# Designing a nanobody against a RelE/ParE family toxin

A tryptophan, with its broad aromatic ring, sits on a strand of the target amid acidic side chains and small hydrophobic patches. The target is a type II toxin-antitoxin system RelE/ParE family toxin from unclassified Euryarchaeota, possibly one domain of it, and the binder is a nanobody. Every structure and outcome here is computed, not measured.

Target sequence: MAKPKLLGIDYAAEAAPVLEEWRRSAREGDGKEKRLAKAKLKSLATFETRAWTNPLTAGDPVAKDRWPGILVRDYGDDIPNLFRFELAERWRGYYSLVGEPGGARVWILYLWDHRMYSKQSGYSKK

Starting nanobody: DVQLVESGGGLVQPGGSLRLSCAASESIFRSLGMAWYRQGPGEQRELVAVIYRNGRIKYADSVKGRFTISRDNAKNMVYLLMSNLRPEDTAVYYCNRNSNGPWGQGTQVTVSS

The two are predicted to dock like this:
């Protein structure tokens, strides 16, 4: 697939509160809390730079039979693809590259810590 | 050229009801989903309810059974019907297709006797 014109990067309903909490912690947290939040925000900014450069290579494609069950339930056929990326502190993100007039948009659907990622991607349940 | 306008807030007694409205541009309204968020005094903004493009709905546990999210595709409107309101529901309520901003002004809901 040719590299699409990227129109924006947006955070969907489940991911947006996590980002807001990282921003709050980076401003108002204690020393450790602040430091960890800044590391996650920096790793997210690095990911966003890669996505603006090429959204097809910024993350790793996820085959449809490996999509987390909650994601299939929440979005179903409304997303055409899924990619996964890594962040600081063992966090993972999922995004979809969705077409719209004039190009495409990166939708960051989930931001999960290690526990949530392991739970939602657990192969014993699928 | 993105527009989000929340309305319908006000002062209400505990046990009362309010209906919040969100007018959105067609481009925002056709996103992967629309959601309501709230931020109480000194608190983090939290997800209250989401209605996905496929019609699936999710609620925060604190509001299940009391709040109903809905949408009117013909009018590009999203609604939040709040029933059996409690003082802890006091907050500024926001709608958005995502919560990374920019946020609108929101609409204040105050639940007090």
């Amino acid at each position: 697939m040719a590299k699409p014109k990227l129109l924006g990067i947006d955070y969907a309903a489940e991911a947006a509160p996590v980002l807001e909490e990282w921003r709050r912690s980076a401003r108002e947290g204690d020393g450790k809390e602040k430091r960890l939040a800044k590391a996650k925000l920096k790793s997210l900014a690095t990911f966003e730079t890669r996505a603006w450069t090429n959204p097809l290579t910024a993350g790793d494609p996820v085959a449809k039979d490996r999509w987390p069950g909650i994601l299939v339930r929440d979005y179903g056929d409304d997303i055409p693809n899924l990619f996964r990326f890594e962040l600081a502190e063992r966090w993972r993100g999922y995004y979809s590259l969705v077409g719209e007039p004039g190009g495409a948009r990166v939708w960051i659907l989930y931001l999960w810590d290690h526990r949530m990622y392991s739970k939602q991607s657990g192969y014993s349940k699928k | 050229d993105v527009q989000l306008v929340e309305s319908g807030g006000g002062l209400v007694q505990p046990g009362g009801s309010l209906r919040l409205s969100c007018a959105a541009s067609e481009s925002i309204f056709r996103s992967l989903g629309m959601a309501w968020y709230r931020q109480g005094p000194g608190e983090q903004r939290e997800l209250v309810a989401v209605i996905y493009r496929n019609g699936r709905i999710k609620y925060a546990d604190s509001v299940k059974g009391r709040f109903t999210i809905s949408r009117d595709n013909a009018k590009n409107m999203v609604y939040l019907l709040m029933s059996n309101l409690r003082p802890e529901d006091t907050a500024v309520y926001y709608c958005n297709r995502n919560s990374n901003g920019p946020w609108g002004q929101g609409t204040q809901v105050t639940v007090s006797s």

Numbering runs sequentially along each chain, without an antibody scheme. The tryptophan is target Trp107. Substitutions are always in the binder, and each candidate is built on the running best, initially the starting nanobody.

## Candidate 1

With phenylalanine in place of Leu32, asparagine in place of Ser99 and tyrosine in place of Asn100, the candidate ranks far below the running best for predicted binding. Originally, Leu32 in CDR1 rests against target Tyr75, Ile79 and Trp107, while Ser99 and Asn100 in CDR3 touch target Ala16 and Tyr11. All three replacements are larger and may crowd the interface, but no reliable pose emerges to show this.

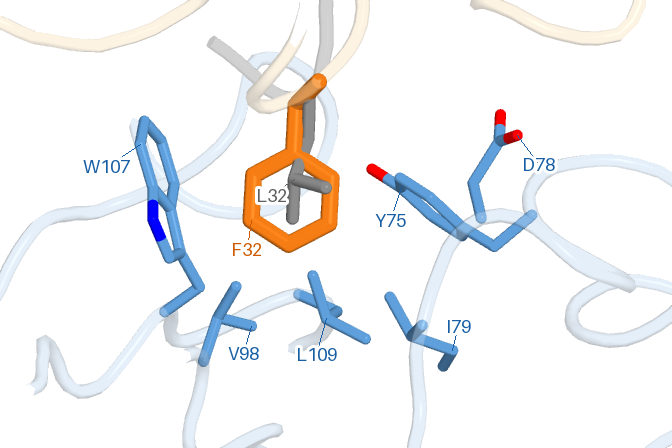
Phenylalanine in place of Leu32 near target Tyr75, Ile79 and Trp107, with the old side chain gray, the new orange and target residues blue. Each close-up shows one of several predicted models, with close polar atoms joined by dashes; the text follows the consensus of the predictions, so the two can differ.

## Candidate 2

Leucine in place of Asn54, arginine in place of Asn98 and lysine in place of Ser99 yield a binder predicted to grip far less firmly. The original residues hydrogen-bond to target Asp78, Asp10 and the Ala16 backbone, respectively. Long, charged CDR3 side chains may fit poorly, though the candidate's placement is too uncertain to tell.

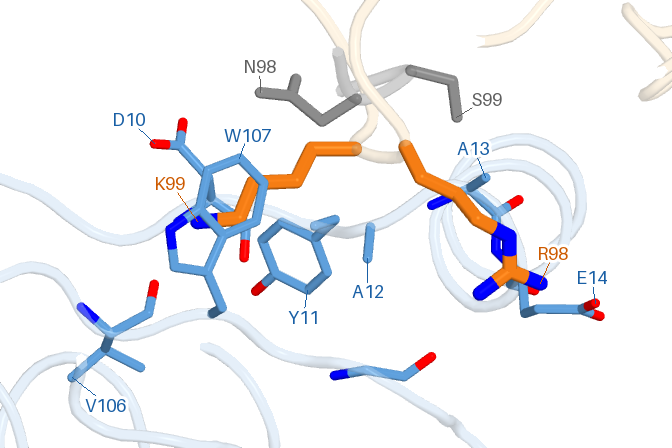
Arginine and lysine in place of Asn98 and Ser99, laid onto the earlier pose near target Asp10 and Tyr11.

## Candidate 3

Isoleucine in place of Leu32 and serine in place of Lys58 are together classed as reducing predicted affinity. Serine cannot reproduce the salt bridges from Lys58, in CDR2, to target Glu14 and Asp74, and isoleucine reshapes a hydrophobic contact. Either could matter, and there is no dependable pose.

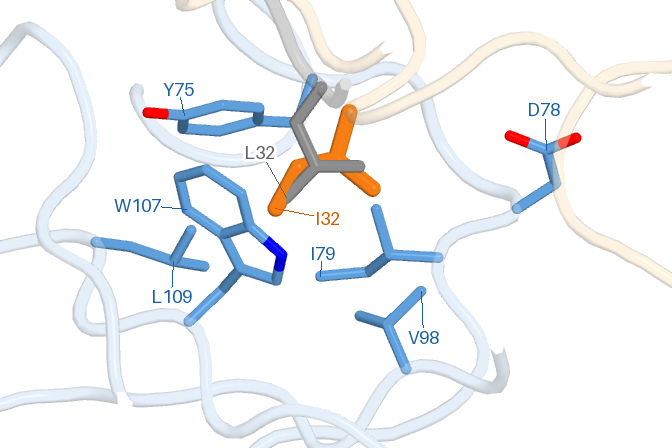
Isoleucine in place of Leu32 near target Tyr75, Ile79 and Trp107.

## Candidate 4

Histidine in place of Arg56 and glutamine in place of Arg97 are expected to improve binding. In CDR2, His56 trades a salt bridge to target Asp74 for a hydrogen bond and no longer holds a positive charge beside target Arg73. In CDR3, Gln97 escapes the like charge of target Arg105, but loses a salt bridge to Asp10 and only grazes Trp107. Reduced repulsion may explain the gain. Both substitutions carry forward.

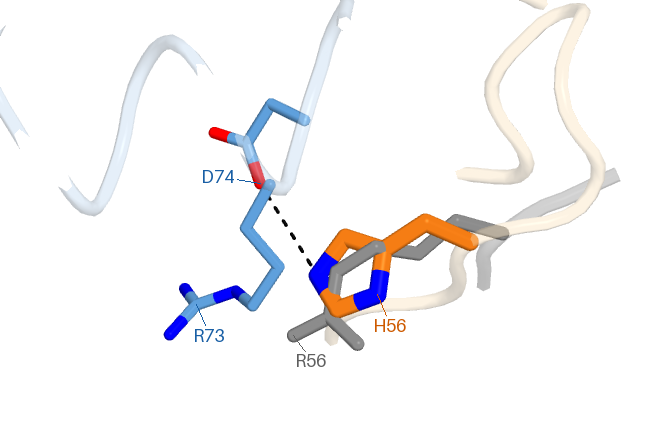
Histidine in place of Arg56 beside target Arg73 and Asp74.

## Candidate 5

With arginine in place of Gly33, phenylalanine in place of Tyr52 and arginine in place of Gln97, the candidate ranks above the running best for predicted binding. Arg33 lies against target Trp107, where glycine made no lasting contact, and Arg97 regains that ring and the Asp10 salt bridge. Arginine's flat, charged tip suits aromatic surfaces. Phe52, lacking the hydroxyl that initially bonded to target Glu14 and Asp74, rests on Tyr75 and Asp78.

The pose shifts: binder Ser31 and the Leu32 backbone now hydrogen-bond to target Glu100, and Leu32 exchanges target Tyr75 for Val98. All three substitutions carry forward and share the credit.

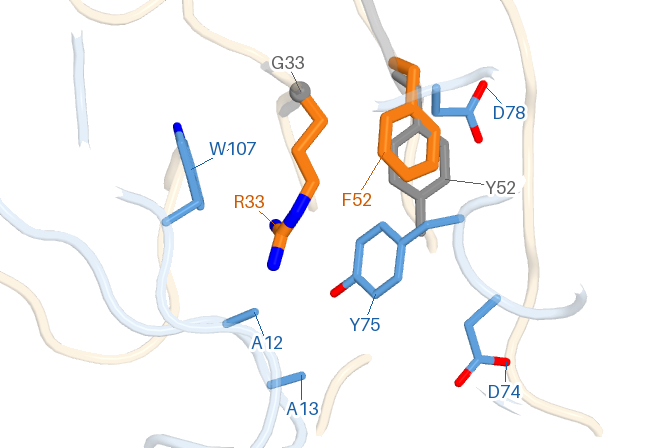
Phenylalanine and arginine in place of Tyr52 and Gly33 near target Tyr75, Asp78 and Trp107, with the old binder laid onto the new pose.

## Candidate 6

Histidine in place of Ser31 and asparagine in place of Phe52 give a far weaker predicted grip. No trustworthy pose results. Histidine may disturb serine's bond to target Glu100, while asparagine offers Tyr75 much less surface than a ring does.

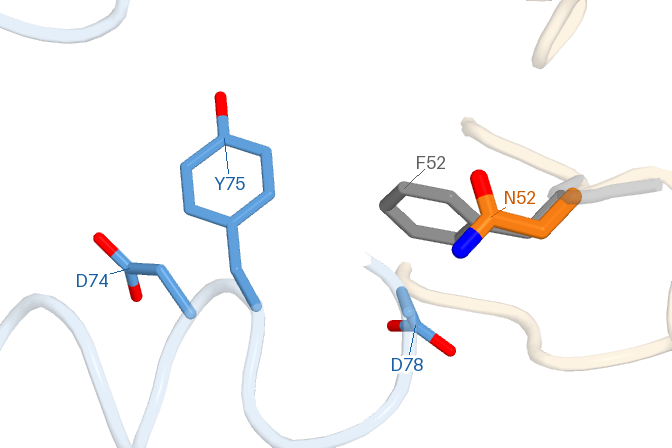
Asparagine in place of Phe52, laid onto the earlier pose near target Tyr75 and Asp78.

## Candidate 7

Serine in place of Arg53, aspartate in place of His56 and lysine in place of Ser99 count as strongly affinity-reducing in the prediction. The binder docks differently. Position 53 moves from the target's Gly99 backbone to Trp107, and position 99 leaves target residues 11–13 for Asp74. Asp56 loses histidine's bond to target Asp78, plausibly through charge repulsion.

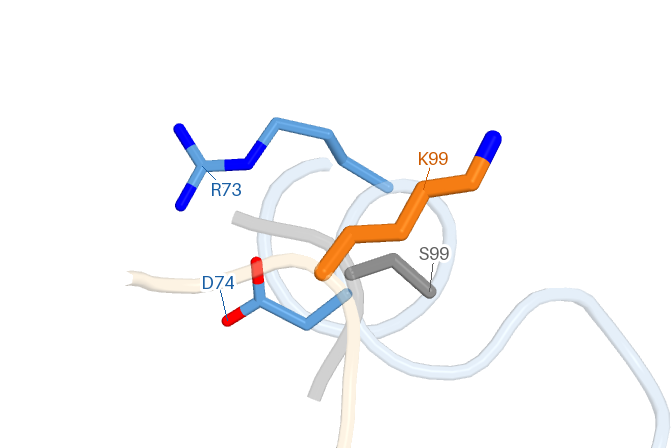
Lysine in place of Ser99 near target Arg73 and Asp74, with the old binder laid onto the new pose.

## Candidate 8

Lysine in place of Arg97 is expected to weaken binding greatly. Lysine keeps the charge, yet the model cannot place the binder with confidence. Arginine's flat tip may be needed to engage target Asp10 and Trp107 together, at least since the pose shifted, as glutamine was tolerated earlier.

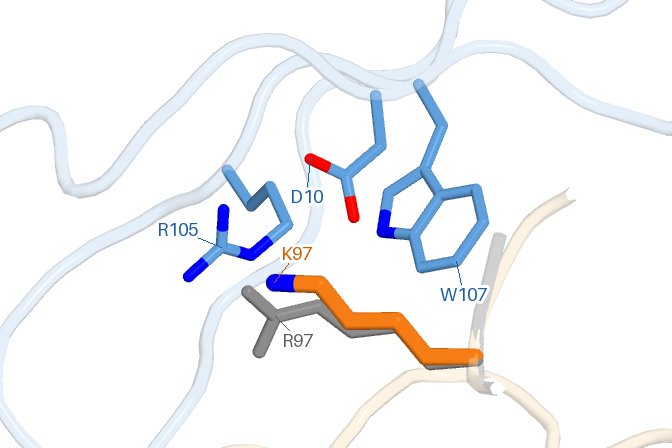
Lysine in place of Arg97, laid onto the earlier pose near target Asp10, Arg105 and Trp107.

## Candidate 9

Benchmarked against the running best, lysine in place of Asn54 ranks higher for predicted binding. This CDR2 position exchanges a hydrogen bond to target Asp78 for one to the Asp77 backbone. Binder Lys58 also swaps a bond to the target's Arg73 backbone for a salt bridge with Asp74. Positive charge probably suits this acidic stretch, although Lys54 itself forms no salt bridge. It carries forward.

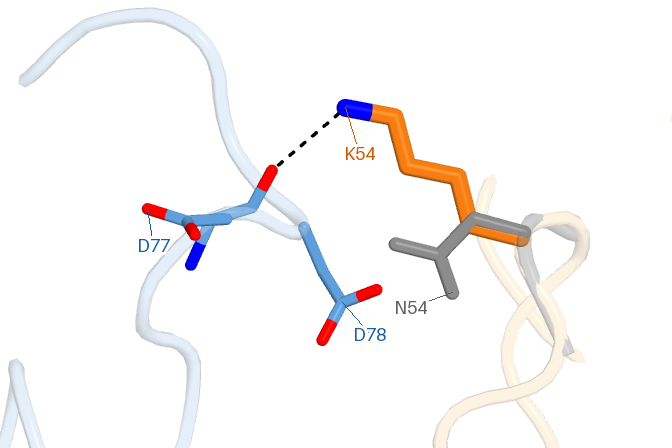
Lysine in place of Asn54 beside target Asp77 and Asp78.

## Candidate 10

Tyrosine in place of Arg30 and threonine in place of Ser31 yield a binder modelled to hold far less firmly. Tyr30 keeps the contact with target Pro101 and adds Glu100, but Thr31 loses serine's hydrogen bond to Glu100. Binder Leu32 also lets go of target Val98 and Glu100, suggesting that CDR1 has loosened.

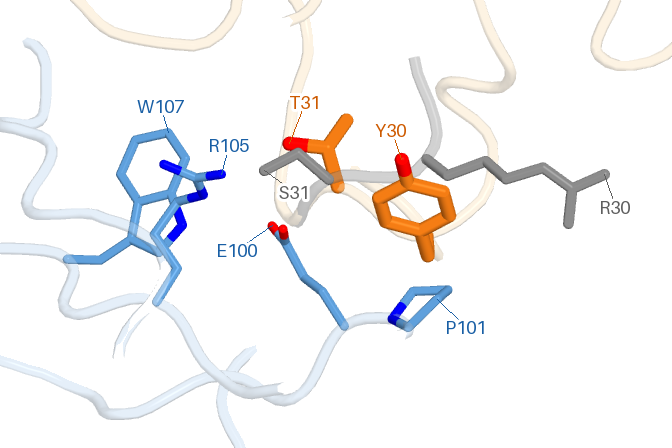
Tyrosine and threonine in place of Arg30 and Ser31 near target Glu100 and Pro101.

## Candidate 11

Glycine in place of both Arg33 and Asn100 is classed as sharply lowering predicted affinity. Without side chains, position 33 leaves target Trp107, and position 100 loses its packing and backbone bond with target Tyr11. Both CDR1 bonds to target Glu100 also vanish. A new salt bridge from binder Lys58 to target Glu14 apparently cannot compensate.

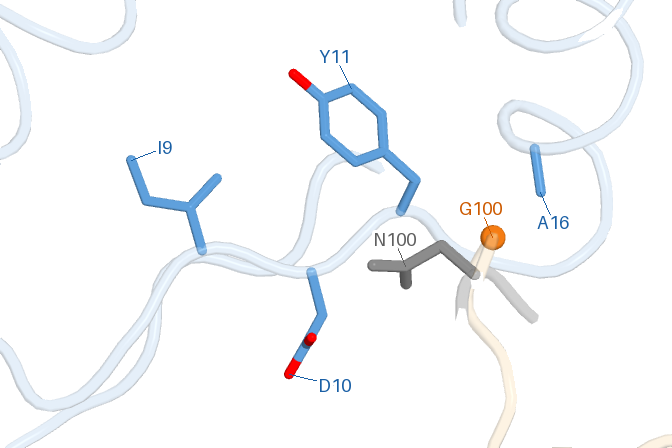
Glycine in place of Asn100 near target Tyr11 and Ala16.

## Candidate 12

Asparagine in place of Arg30, methionine in place of Phe52 and threonine in place of Asn98 are expected to weaken binding substantially. The first two keep their target partners. Thr98 still touches target Asp10 but loses the hydrogen bond to it and the contact with Trp107, making it a likely, though unisolated, cause.

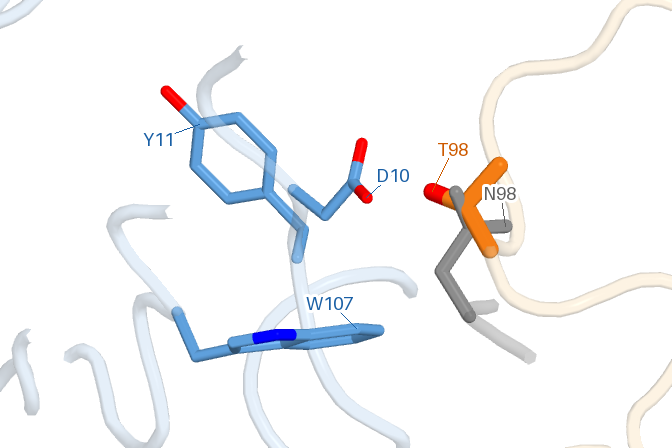
Threonine in place of Asn98 near target Asp10 and Trp107.

## Candidate 13

Asparagine in place of Ser31 ranks far below the running best for predicted binding. Although asparagine can donate hydrogen bonds, no credible pose is found. The link to target Glu100 may depend on serine's small size.

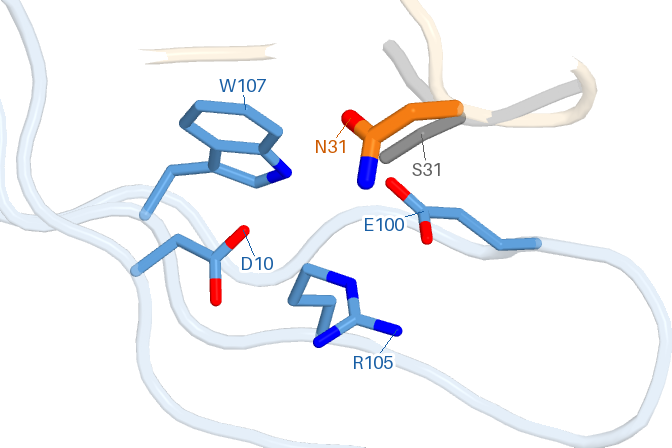
Asparagine in place of Ser31, laid onto the earlier pose near target Glu100 and Trp107.

## Candidate 14

Tyrosine in place of Arg53, methionine in place of Ser99 and tryptophan in place of Asn100 produce a much looser predicted grip. The original residues all hydrogen-bond to target backbone, at Gly99, Tyr11 and Ala13. Bulky replacements may prevent such close approach, but the pose is unresolved.

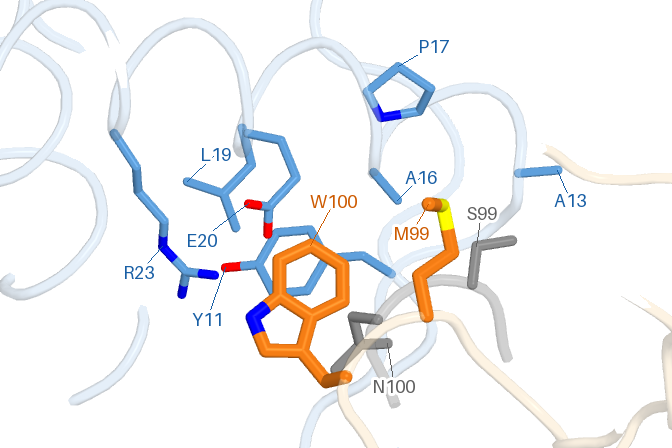
Tryptophan and methionine in place of Asn100 and Ser99 near target Tyr11, Ala13 and Ala16.

## Candidate 15

Isoleucine in place of Leu32, this time alone, is classed as a large loss in predicted affinity. Leucine touches target Ile79, Val98 and Trp107 and bonds to Glu100 through its backbone. Isoleucine keeps only Trp107, and binder Arg97 loses that ring. Since the two are isomers, branching nearer the backbone probably spoils the fit.

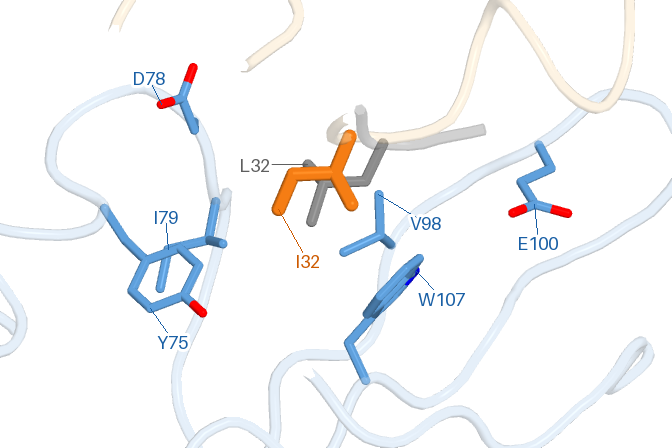
Isoleucine in place of Leu32 near target Ile79, Val98 and Trp107.

## Candidate 16

Tyrosine in place of both Arg30 and Phe52 is expected to weaken binding markedly. Tyr30 loses arginine's contact with target Pro101, while Tyr52 retains Tyr75 and Asp78. These modest changes do not fully explain so large a drop.

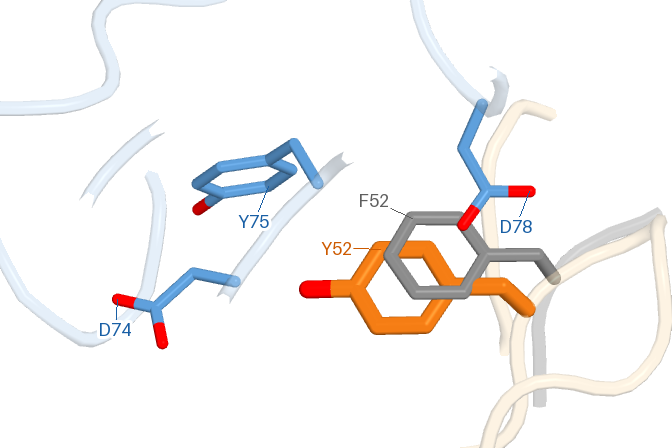
Tyrosine in place of Phe52 near target Tyr75 and Asp78.

## Candidate 17

Against the running best, glutamate in place of Ser99 ranks far lower for predicted binding. Serine nestles against target Ala12 and Ala13, bonding to the Ala13 backbone and, through its own backbone, to that of Tyr11. Glutamate touches Ala13 and Ala16 but loses both bonds, probably because it is too long and charged for this niche.

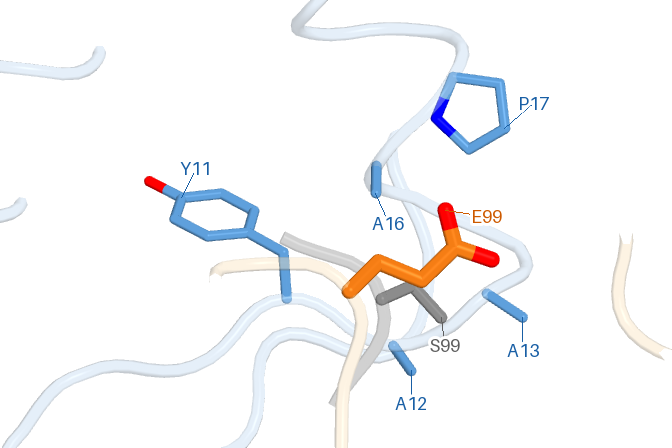
Glutamate in place of Ser99 near target Tyr11, Ala13 and Ala16.

## Candidate 18

Arginine in place of Ser31, valine in place of Arg33 and serine in place of Asn100 yield a binder predicted to grip much less firmly. Contacts with target Glu100, Trp107 and Tyr11 are all at stake, and without a reliable pose their contributions cannot be separated.

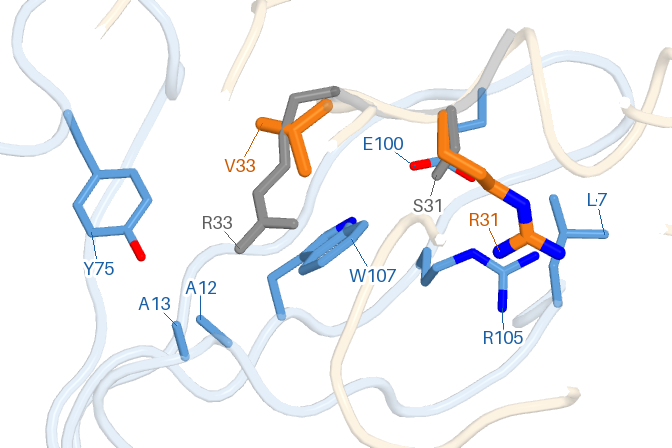
Arginine and valine in place of Ser31 and Arg33, laid onto the earlier pose near target Glu100 and Trp107.

## What the target wants

The best design overall is candidate 9, carrying Arg33, Phe52, Lys54 and His56. It ranks far above the starting nanobody for predicted binding, with a confidently modelled interface.

Final nanobody: DVQLVESGGGLVQPGGSLRLSCAASESIFRSLRMAWYRQGPGEQRELVAVIFRKGHIKYADSVKGRFTISRDNAKNMVYLLMSNLRPEDTAVYYCNRNSNGPWGQGTQVTVSS

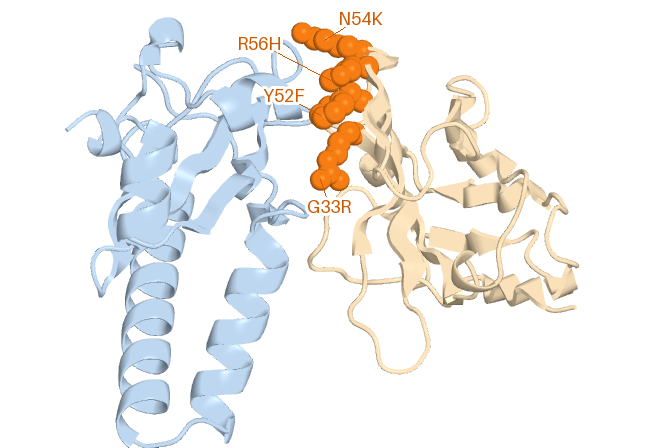
The final complex, with the target pale blue, the binder pale orange and side chains that differ from the start as orange spheres.

The predictions favor surrounding target Trp107 with binder Leu32, Arg33, Arg97 and Asn98, the last two also engaging target Asp10. They favor small hydroxyl side chains at the close approaches: Ser31 at target Glu100, and Ser99, alongside Asn100, at target residues 11–13. Along target residues 74–78, they favor lysines at binder positions 54 and 58, with His56 and the Phe52 ring, though those two are never tested alone.

The predictions argue against larger side chains at binder positions 31 and 99 and, less conclusively, against negative charge facing the acidic stretch. Even conservative swaps, such as isoleucine at 32 or lysine at 97, are disfavored, suggesting that this site depends on shape as well as charge and hydrophobicity.